Student: The target is a phage-related protein from Neptunomonas, possibly just one domain of it: MKNNYQWLSDMLGKPWRAYATGENVEGVEAWDCWGVVVHAFYQLHGVALDRHLDIPTKSPRSFVRVVAQEITSGHWRQISHQKHGCVVLLATATRFHHIGIWLDINGGRLLHSTEGVGVALDSSAHLSNYNLVEYWEYVG

The starting minibinder is: QLSAVERTLIRLIRAALFDEDDPDYPRSPEEVDEIHDEFMRYAEGLSPAAKELIREVAERARRRRQ

Here is the predicted structure of the unmutated complex.
Amino acid sequence: MKNNYQWLSDMLGKPWRAYATGENVEGVEAWDCWGVVVHAFYQLHGVALDRHLDIPTKSPRSFVRVVAQEITSGHWRQISHQKHGCVVLLATATRFHHIGIWLDINGGRLLHSTEGVGVALDSSAHLSNYNLVEYWEYVG
Amino acid sequence: QLSAVERTLIRLIRAALFDEDDPDYPRSPEEVDEIHDEFMRYAEGLSPAAKELIREVAERARRRRQ
């Protein structure tokens, strides 16, 4: 399980869908940004993060509520730099937050799913598209 | 002064209350109060300074709807 990246190959290129955690709907498997993080966390760390399916959300505010619950849970620490398996929290002037997970592959890559793009690996240069970048590690 | 958690939580409530492009953007002072109460629950173990900033953000948001 650990060090097996077949799970990553299987999800790359899948479309984005709000609140999706890999469910196949009408023949389409899709992932939102948090769903990618939850899946990757299980594969990398053996940790089952809360999917927050009980938050009745169809909007950016719903993502904000998920992040607010997670960062105030006591299970996370902000760190100053990328680290394999850390969460990357991202914001722009017009869209406050996006989230992905950092992988130490091919010189460092952000794994994330973005509306209109789907599940992708992007280089550290992609982070320059955001006004704010924060790194968070799980501490139990 | 503020911890990393506190700073990010403040930014999150600002986003929740002031992102007018959000389909769920709160349209009334009552909806603002619901979000304020929710974030105060998230902030329960945080500093008085963080709680005061959350209150100030919510008050500004409430006034914009009146």

Where does it sit?

Tutor: Along the target helix spanning Pro60 to Thr72, and against strands carrying Arg95, Phe96 and Trp136. All structures and changes in binding here are predictions, not measurements. Each mutant is compared with the parent, the best binder so far.

Student: Is alanine 15 to glutamine, with arginine 27 to leucine and arginine 41 to glutamate, an upgrade?

Tutor: Yes, a predicted upgrade, and it becomes the parent. Ala15 touches only target Phe96; Gln15 also hydrogen-bonds to that residue's backbone and reaches Val64 and Arg95. Leu27 gains contact with target Arg61, while position 41 stays off the interface. No mutation earns the credit alone.

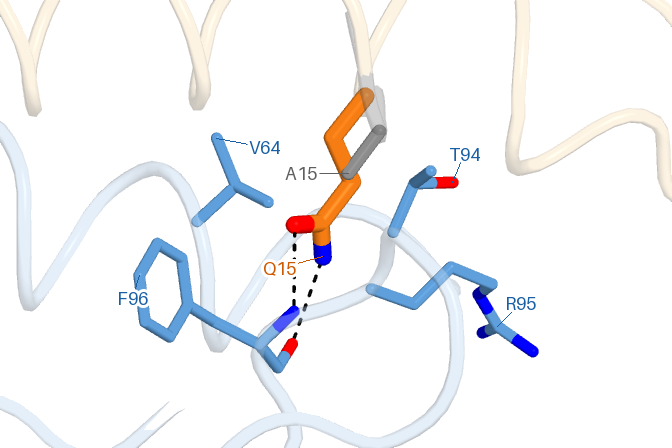
Alanine 15 (gray) to glutamine (orange), with target Val64, Arg95 and Phe96 (blue). In every panel, a dashed line is a polar contact in that particular model; a bond that most other predictions lack is treated as absent in the text.

Student: What is the expected effect of alanine 16 to methionine, tyrosine 42 to arginine and leucine 53 to arginine?

Tutor: Essentially no change is expected, so the parent stays. Met16 adds target Val64 and Arg65, but Arg42 loses target Thr72 and a hydrogen bond to Gln69, perhaps cancelling the gain. Position 53 makes no lasting contact.

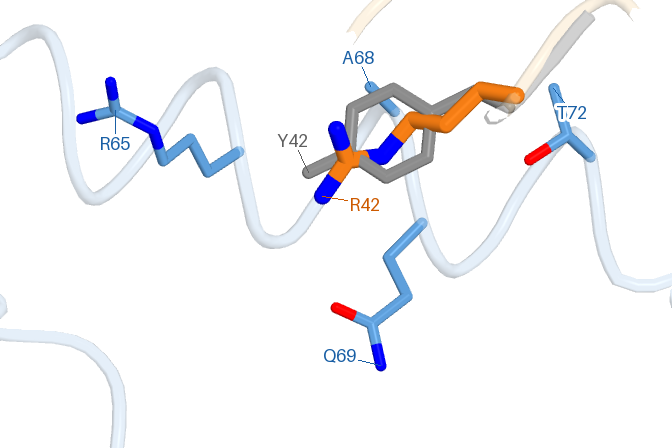
Tyrosine 42 to arginine, with target Ala68, Gln69 and Thr72.

Student: Would glutamine 15 to arginine, alanine 16 to threonine, aspartate 19 to glutamate and leucine 27 to valine weaken binding?

Tutor: Yes, weaker binding is predicted. Arg15 bonds to the target backbone at Thr92 instead of Phe96, and Glu19 lets go of target Thr94 and Arg95. New bonds to target Arg61 apparently cannot compensate.

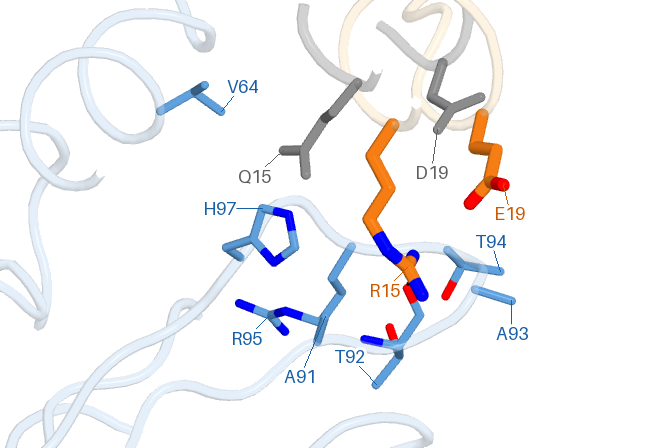
Glutamine 15 to arginine and aspartate 19 to glutamate, with target Thr92, Thr94 and Arg95.

Student: Are leucine 12 to methionine, glutamate 20 to lysine, glutamate 38 to aspartate and leucine 46 to isoleucine an upgrade?

Tutor: No, a large predicted downgrade. The shorter Asp38 keeps the salt bridge to target Arg65 but stops packing against it. Met12 actually adds target Leu89, so the contacts hardly explain so large a loss.

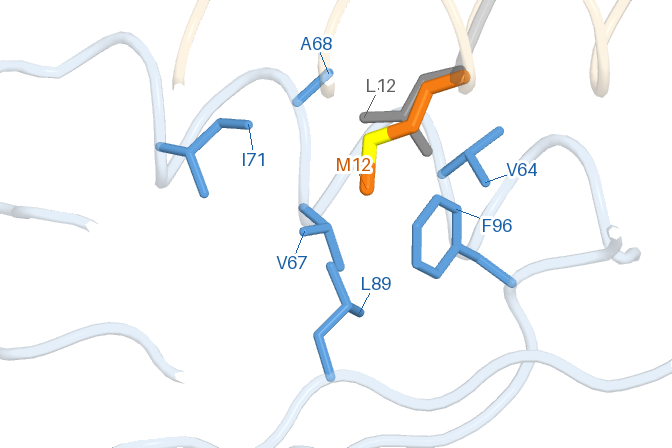
Leucine 12 to methionine, with target Val64, Leu89 and Phe96.

Student: What should leucine 12 to valine, alanine 16 to aspartate and glutamate 20 to aspartate do?

Tutor: They are expected to diminish binding. The smaller Val12 loses target Ala68. The aspartates gain salt bridges to target Arg61, Arg65 and Arg95, which may not repay the cost of stripping water from their charges.

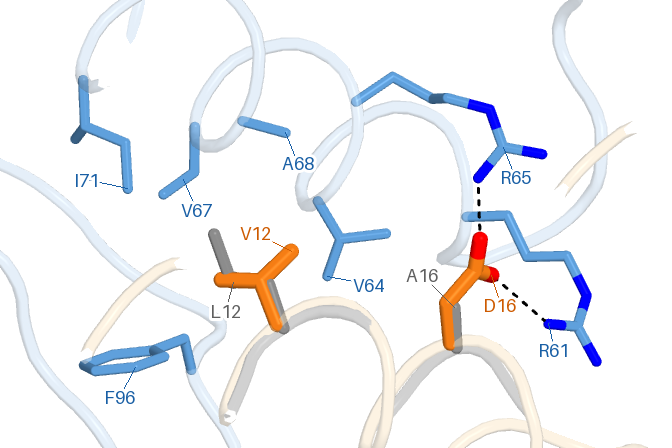
Leucine 12 to valine and alanine 16 to aspartate, with target Arg61, Arg65 and Ala68.

Student: Would a mutant with leucine 12 to isoleucine, tyrosine 25 to phenylalanine, glutamate 38 to alanine and leucine 46 to isoleucine bind less well?

Tutor: Yes, far less well, as modelled. Ile12 keeps leucine's partners, but Ala38 cannot form the salt bridge to target Arg65. Binder Glu34 takes over that bridge, perhaps as a poor substitute.

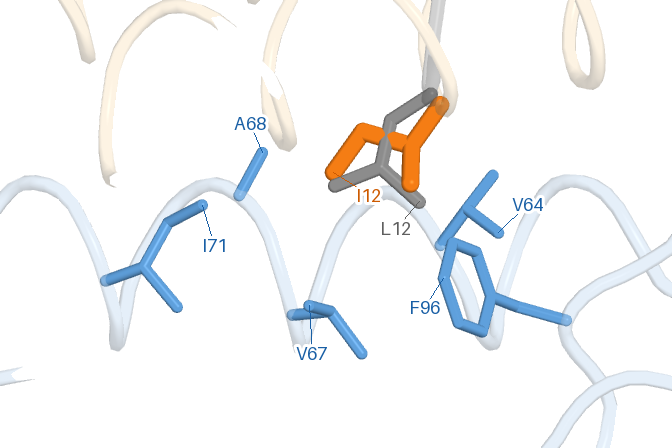
Leucine 12 to isoleucine, with target Val64, Val67, Ala68 and Phe96.

Student: Is leucine 9 to valine, with tyrosine 25 to phenylalanine and glutamate 38 to glutamine, an upgrade?

Tutor: No, a computed downgrade. Val9 trades target Ala68 and Thr72 for Ile71. Neutral Gln38 holds target Arg65 with a hydrogen bond in place of the salt bridge, suggesting that the charge matters.

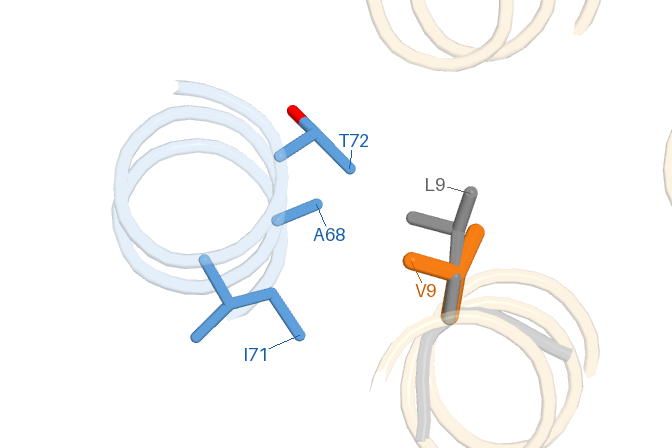
Leucine 9 to valine, with target Ala68, Ile71 and Thr72.

Student: What is expected from alanine 4 to glycine, tyrosine 25 to tryptophan, leucine 27 to methionine and phenylalanine 39 to serine?

Tutor: Binding is expected to fall. Gly4 only grazes target Gln78, where alanine packs, and Ser39 gives up target Val64 and Ala68. Glycine may also loosen the binder's first helix.

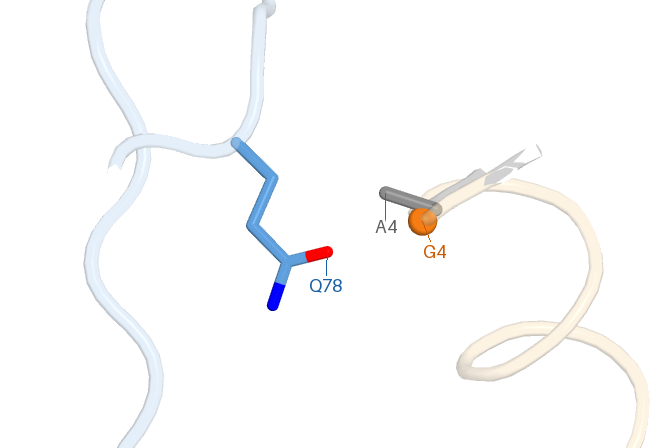
Alanine 4 to glycine, with target Gln78.

Student: Would glutamine 15 to methionine, aspartate 19 to glutamate and glutamate 38 to tyrosine weaken binding?

Tutor: Yes, greatly, in the prediction. Met15 lacks the amide that bonds to target Phe96, and Tyr38 lacks the charge that pairs with target Arg65. Glu19 also drops the hydrogen bond to target Thr94.

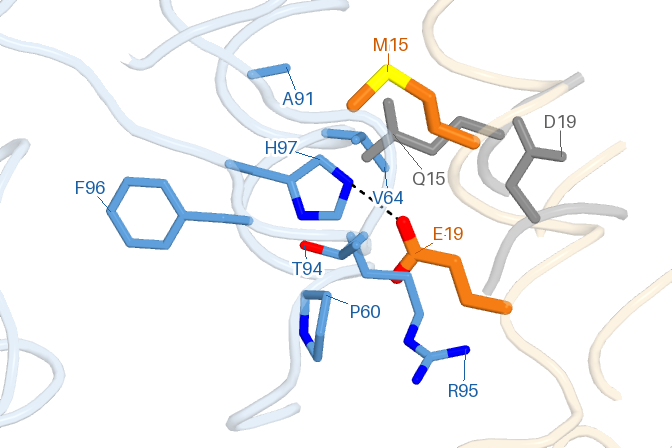
Glutamine 15 to methionine and aspartate 19 to glutamate, with target Thr94, Arg95 and Phe96.

Student: Are isoleucine 13 to tyrosine, alanine 16 to methionine, aspartate 24 to glutamate and tyrosine 25 to glycine an upgrade?

Tutor: Yes, a predicted upgrade, and this mutant becomes the parent. Met16 extends from target Arg61 to Val64 and Arg65. Unlike the shorter aspartate, Glu24 hydrogen-bonds to target Ser59 and salt-bridges Arg61, which the backbone of binder Gly25 also holds. Tyr13 makes no lasting contact. Met16 also appears in the earlier neutral mutant, so the accompanying mutations probably matter.

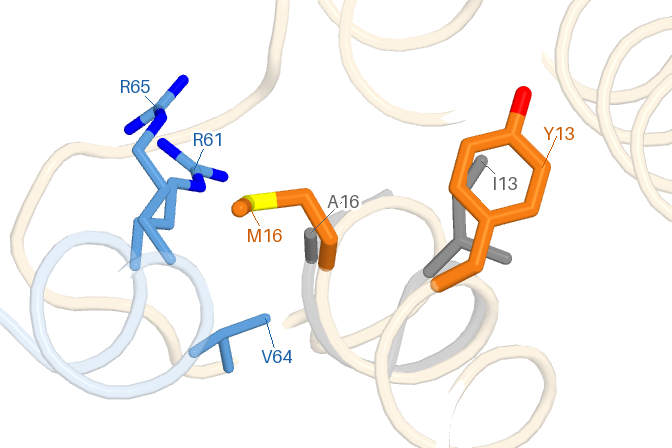
Alanine 16 to methionine and isoleucine 13 to tyrosine, with target Arg61, Val64 and Arg65.

Student: What should glutamine 15 to alanine, glutamate 24 to aspartate, glycine 25 to tyrosine and glutamate 52 to arginine do?

Tutor: They are expected to diminish binding. The three reversions remove hydrogen bonds to target Phe96, Ser59 and Arg61, although Asp24 keeps a salt bridge. Position 52 stays off the interface.

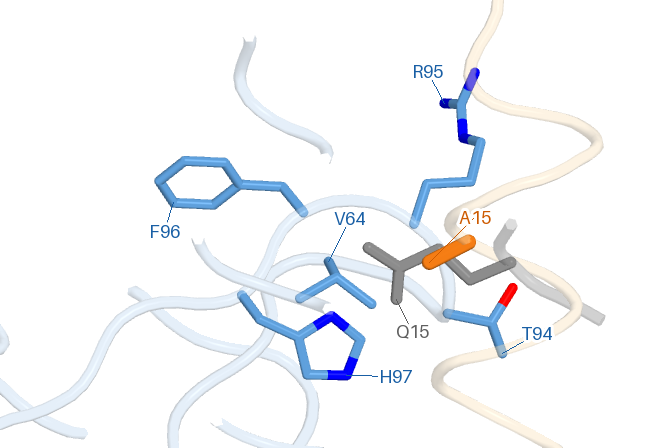
Glutamine 15 to alanine, with target Val64, Arg95 and Phe96.

Student: Would a mutant with glutamate 24 to lysine, glycine 25 to alanine, glutamate 38 to leucine and tyrosine 42 to arginine bind less well?

Tutor: Yes, it is predicted to bind far less well. Positions 24 and 25 disengage, Leu38 loses the salt bridge to target Arg65, and Arg42 loses target Ala68. Added positive charge probably suits this arginine-rich surface poorly.

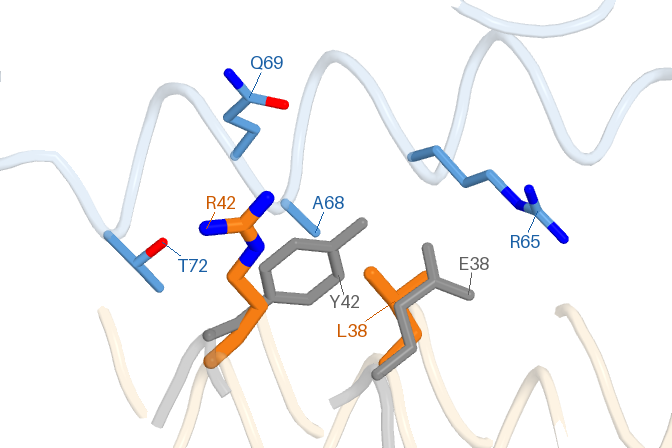
Tyrosine 42 to arginine and glutamate 38 to leucine, with target Arg65, Ala68 and Gln69.

Student: Are valine 5 to threonine, methionine 16 to glutamate, glutamate 20 to proline and alanine 49 to glutamate an upgrade?

Tutor: No, a modelled downgrade. The more polar Thr5 loses target Trp136. Glu16 salt-bridges target Arg61 and Arg65 but no longer packs against the latter. As with aspartate there, extra bridges do not guarantee a gain.

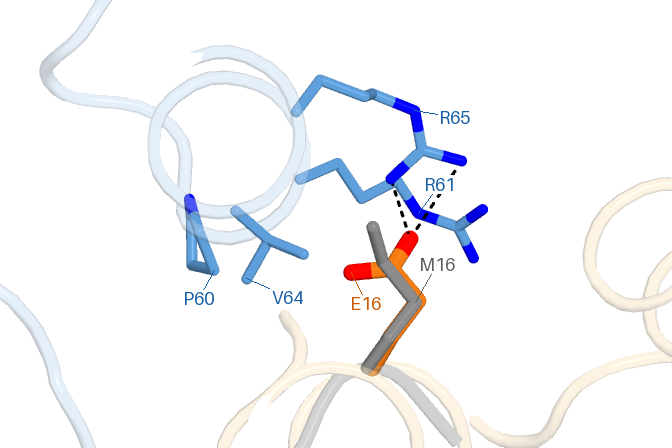
Methionine 16 to glutamate, with target Arg61, Val64 and Arg65.

Student: What is the expected effect of methionine 16 to alanine, glutamate 24 to tyrosine and tyrosine 42 to isoleucine?

Tutor: Binding is expected to drop sharply. Ala16 falls short of target Val64 and Arg65, and Tyr24 exchanges the bonds to target Ser59 and Arg61 for contact with Pro60. Ile42 keeps tyrosine's partners.

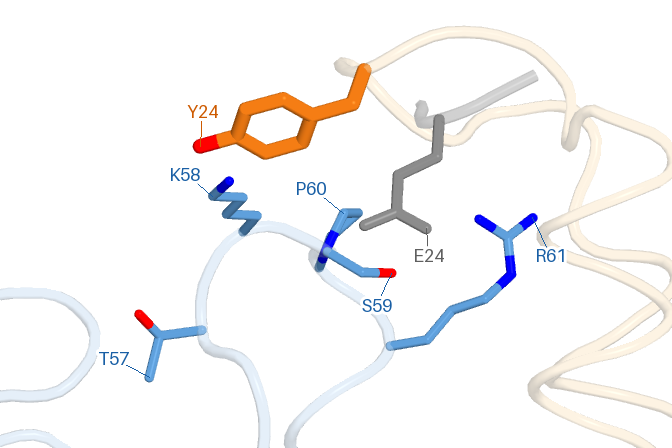
Glutamate 24 to tyrosine, with target Ser59, Pro60 and Arg61.

Student: Would valine 5 to histidine, proline 23 to arginine and leucine 27 to methionine weaken binding?

Tutor: Yes, the predicted loss is large. This mutant cannot be placed reliably, so its contacts are unknown. Histidine might crowd the spot where Val5 meets target Ile71, Thr72 and Trp136, but that is conjecture.

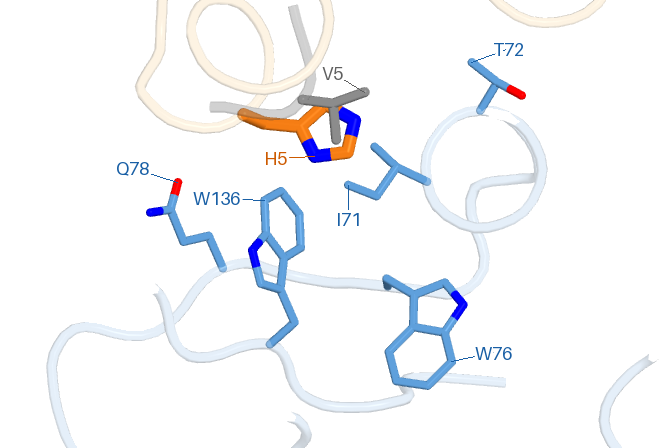
Valine 5 to histidine, with target Ile71, Thr72 and Trp136.

Student: Is glutamine 15 to tyrosine, with methionine 16 to glutamine and glutamate 24 to aspartate, an upgrade?

Tutor: No, a large computed downgrade. Bulky Tyr15 moves its hydrogen bond from target Phe96 to Thr92, and binder Arg11 and Leu12 lose contact with Phe96. Gln16 gives up target Arg65, and Asp24 the bridge to target Arg61.

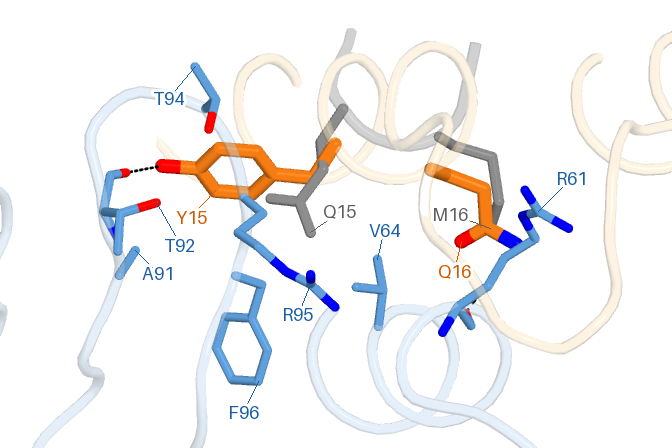
Glutamine 15 to tyrosine and methionine 16 to glutamine, with target Arg61, Thr92 and Phe96.

Student: What should alanine 4 to leucine, proline 23 to phenylalanine and leucine 46 to serine do?

Tutor: They are expected to diminish binding. Leu4 keeps target Gln78, and Phe23 spreads from target Pro60 onto Lys58 and Ser59. However, binder Gly25 loses its bond to target Arg61, and binder positions 5 and 46 leave target Thr72. Proline may help shape the loop.

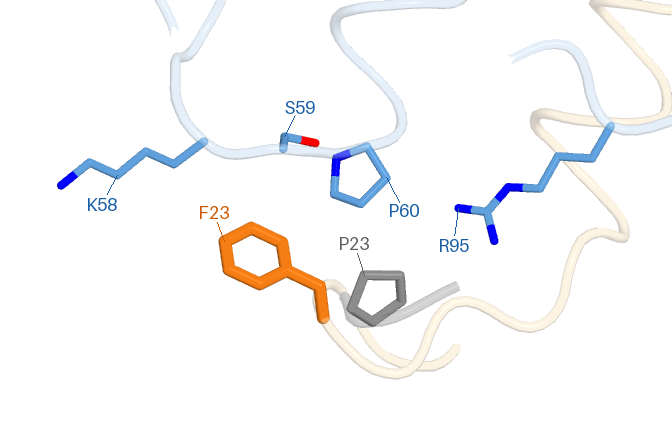
Proline 23 to phenylalanine, with target Lys58, Ser59 and Pro60.

Student: Which design comes out best?

Tutor: The current parent, predicted to bind far better than the start, carries Tyr13, Gln15, Met16, Glu24, Gly25, Leu27 and Glu41: QLSAVERTLIRLYRQMLFDEDDPEGPLSPEEVDEIHDEFMEYAEGLSPAAKELIREVAERARRRRQ

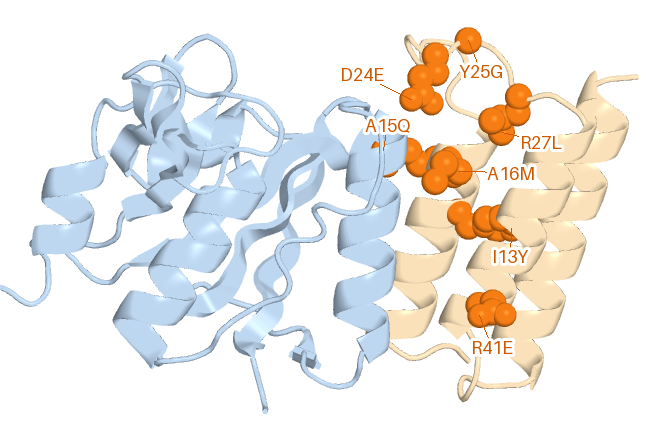
The final complex, with the target pale blue, the binder pale orange and the changed side chains as orange spheres.

Student: So what does this target want from a binder?

Tutor: The predictions favor a hydrophobic face, with binder Val5, Leu9, Leu12, Met16, Phe39 and Tyr42 covering the target helix. Around it they favor well-placed polar groups: Gln15 for the backbone of target Phe96, Asp19 for target Arg95, Glu38 for target Arg65, and a loop offering Asp22, Glu24 and the Gly25 backbone to target Arg61.

They disfavor replacing binder Leu12, Gln15 or Glu38, even conservatively, putting an acid at position 16, and bringing positive charge near the target's arginines. Since the mutations always come in groups, each of these preferences remains an inference.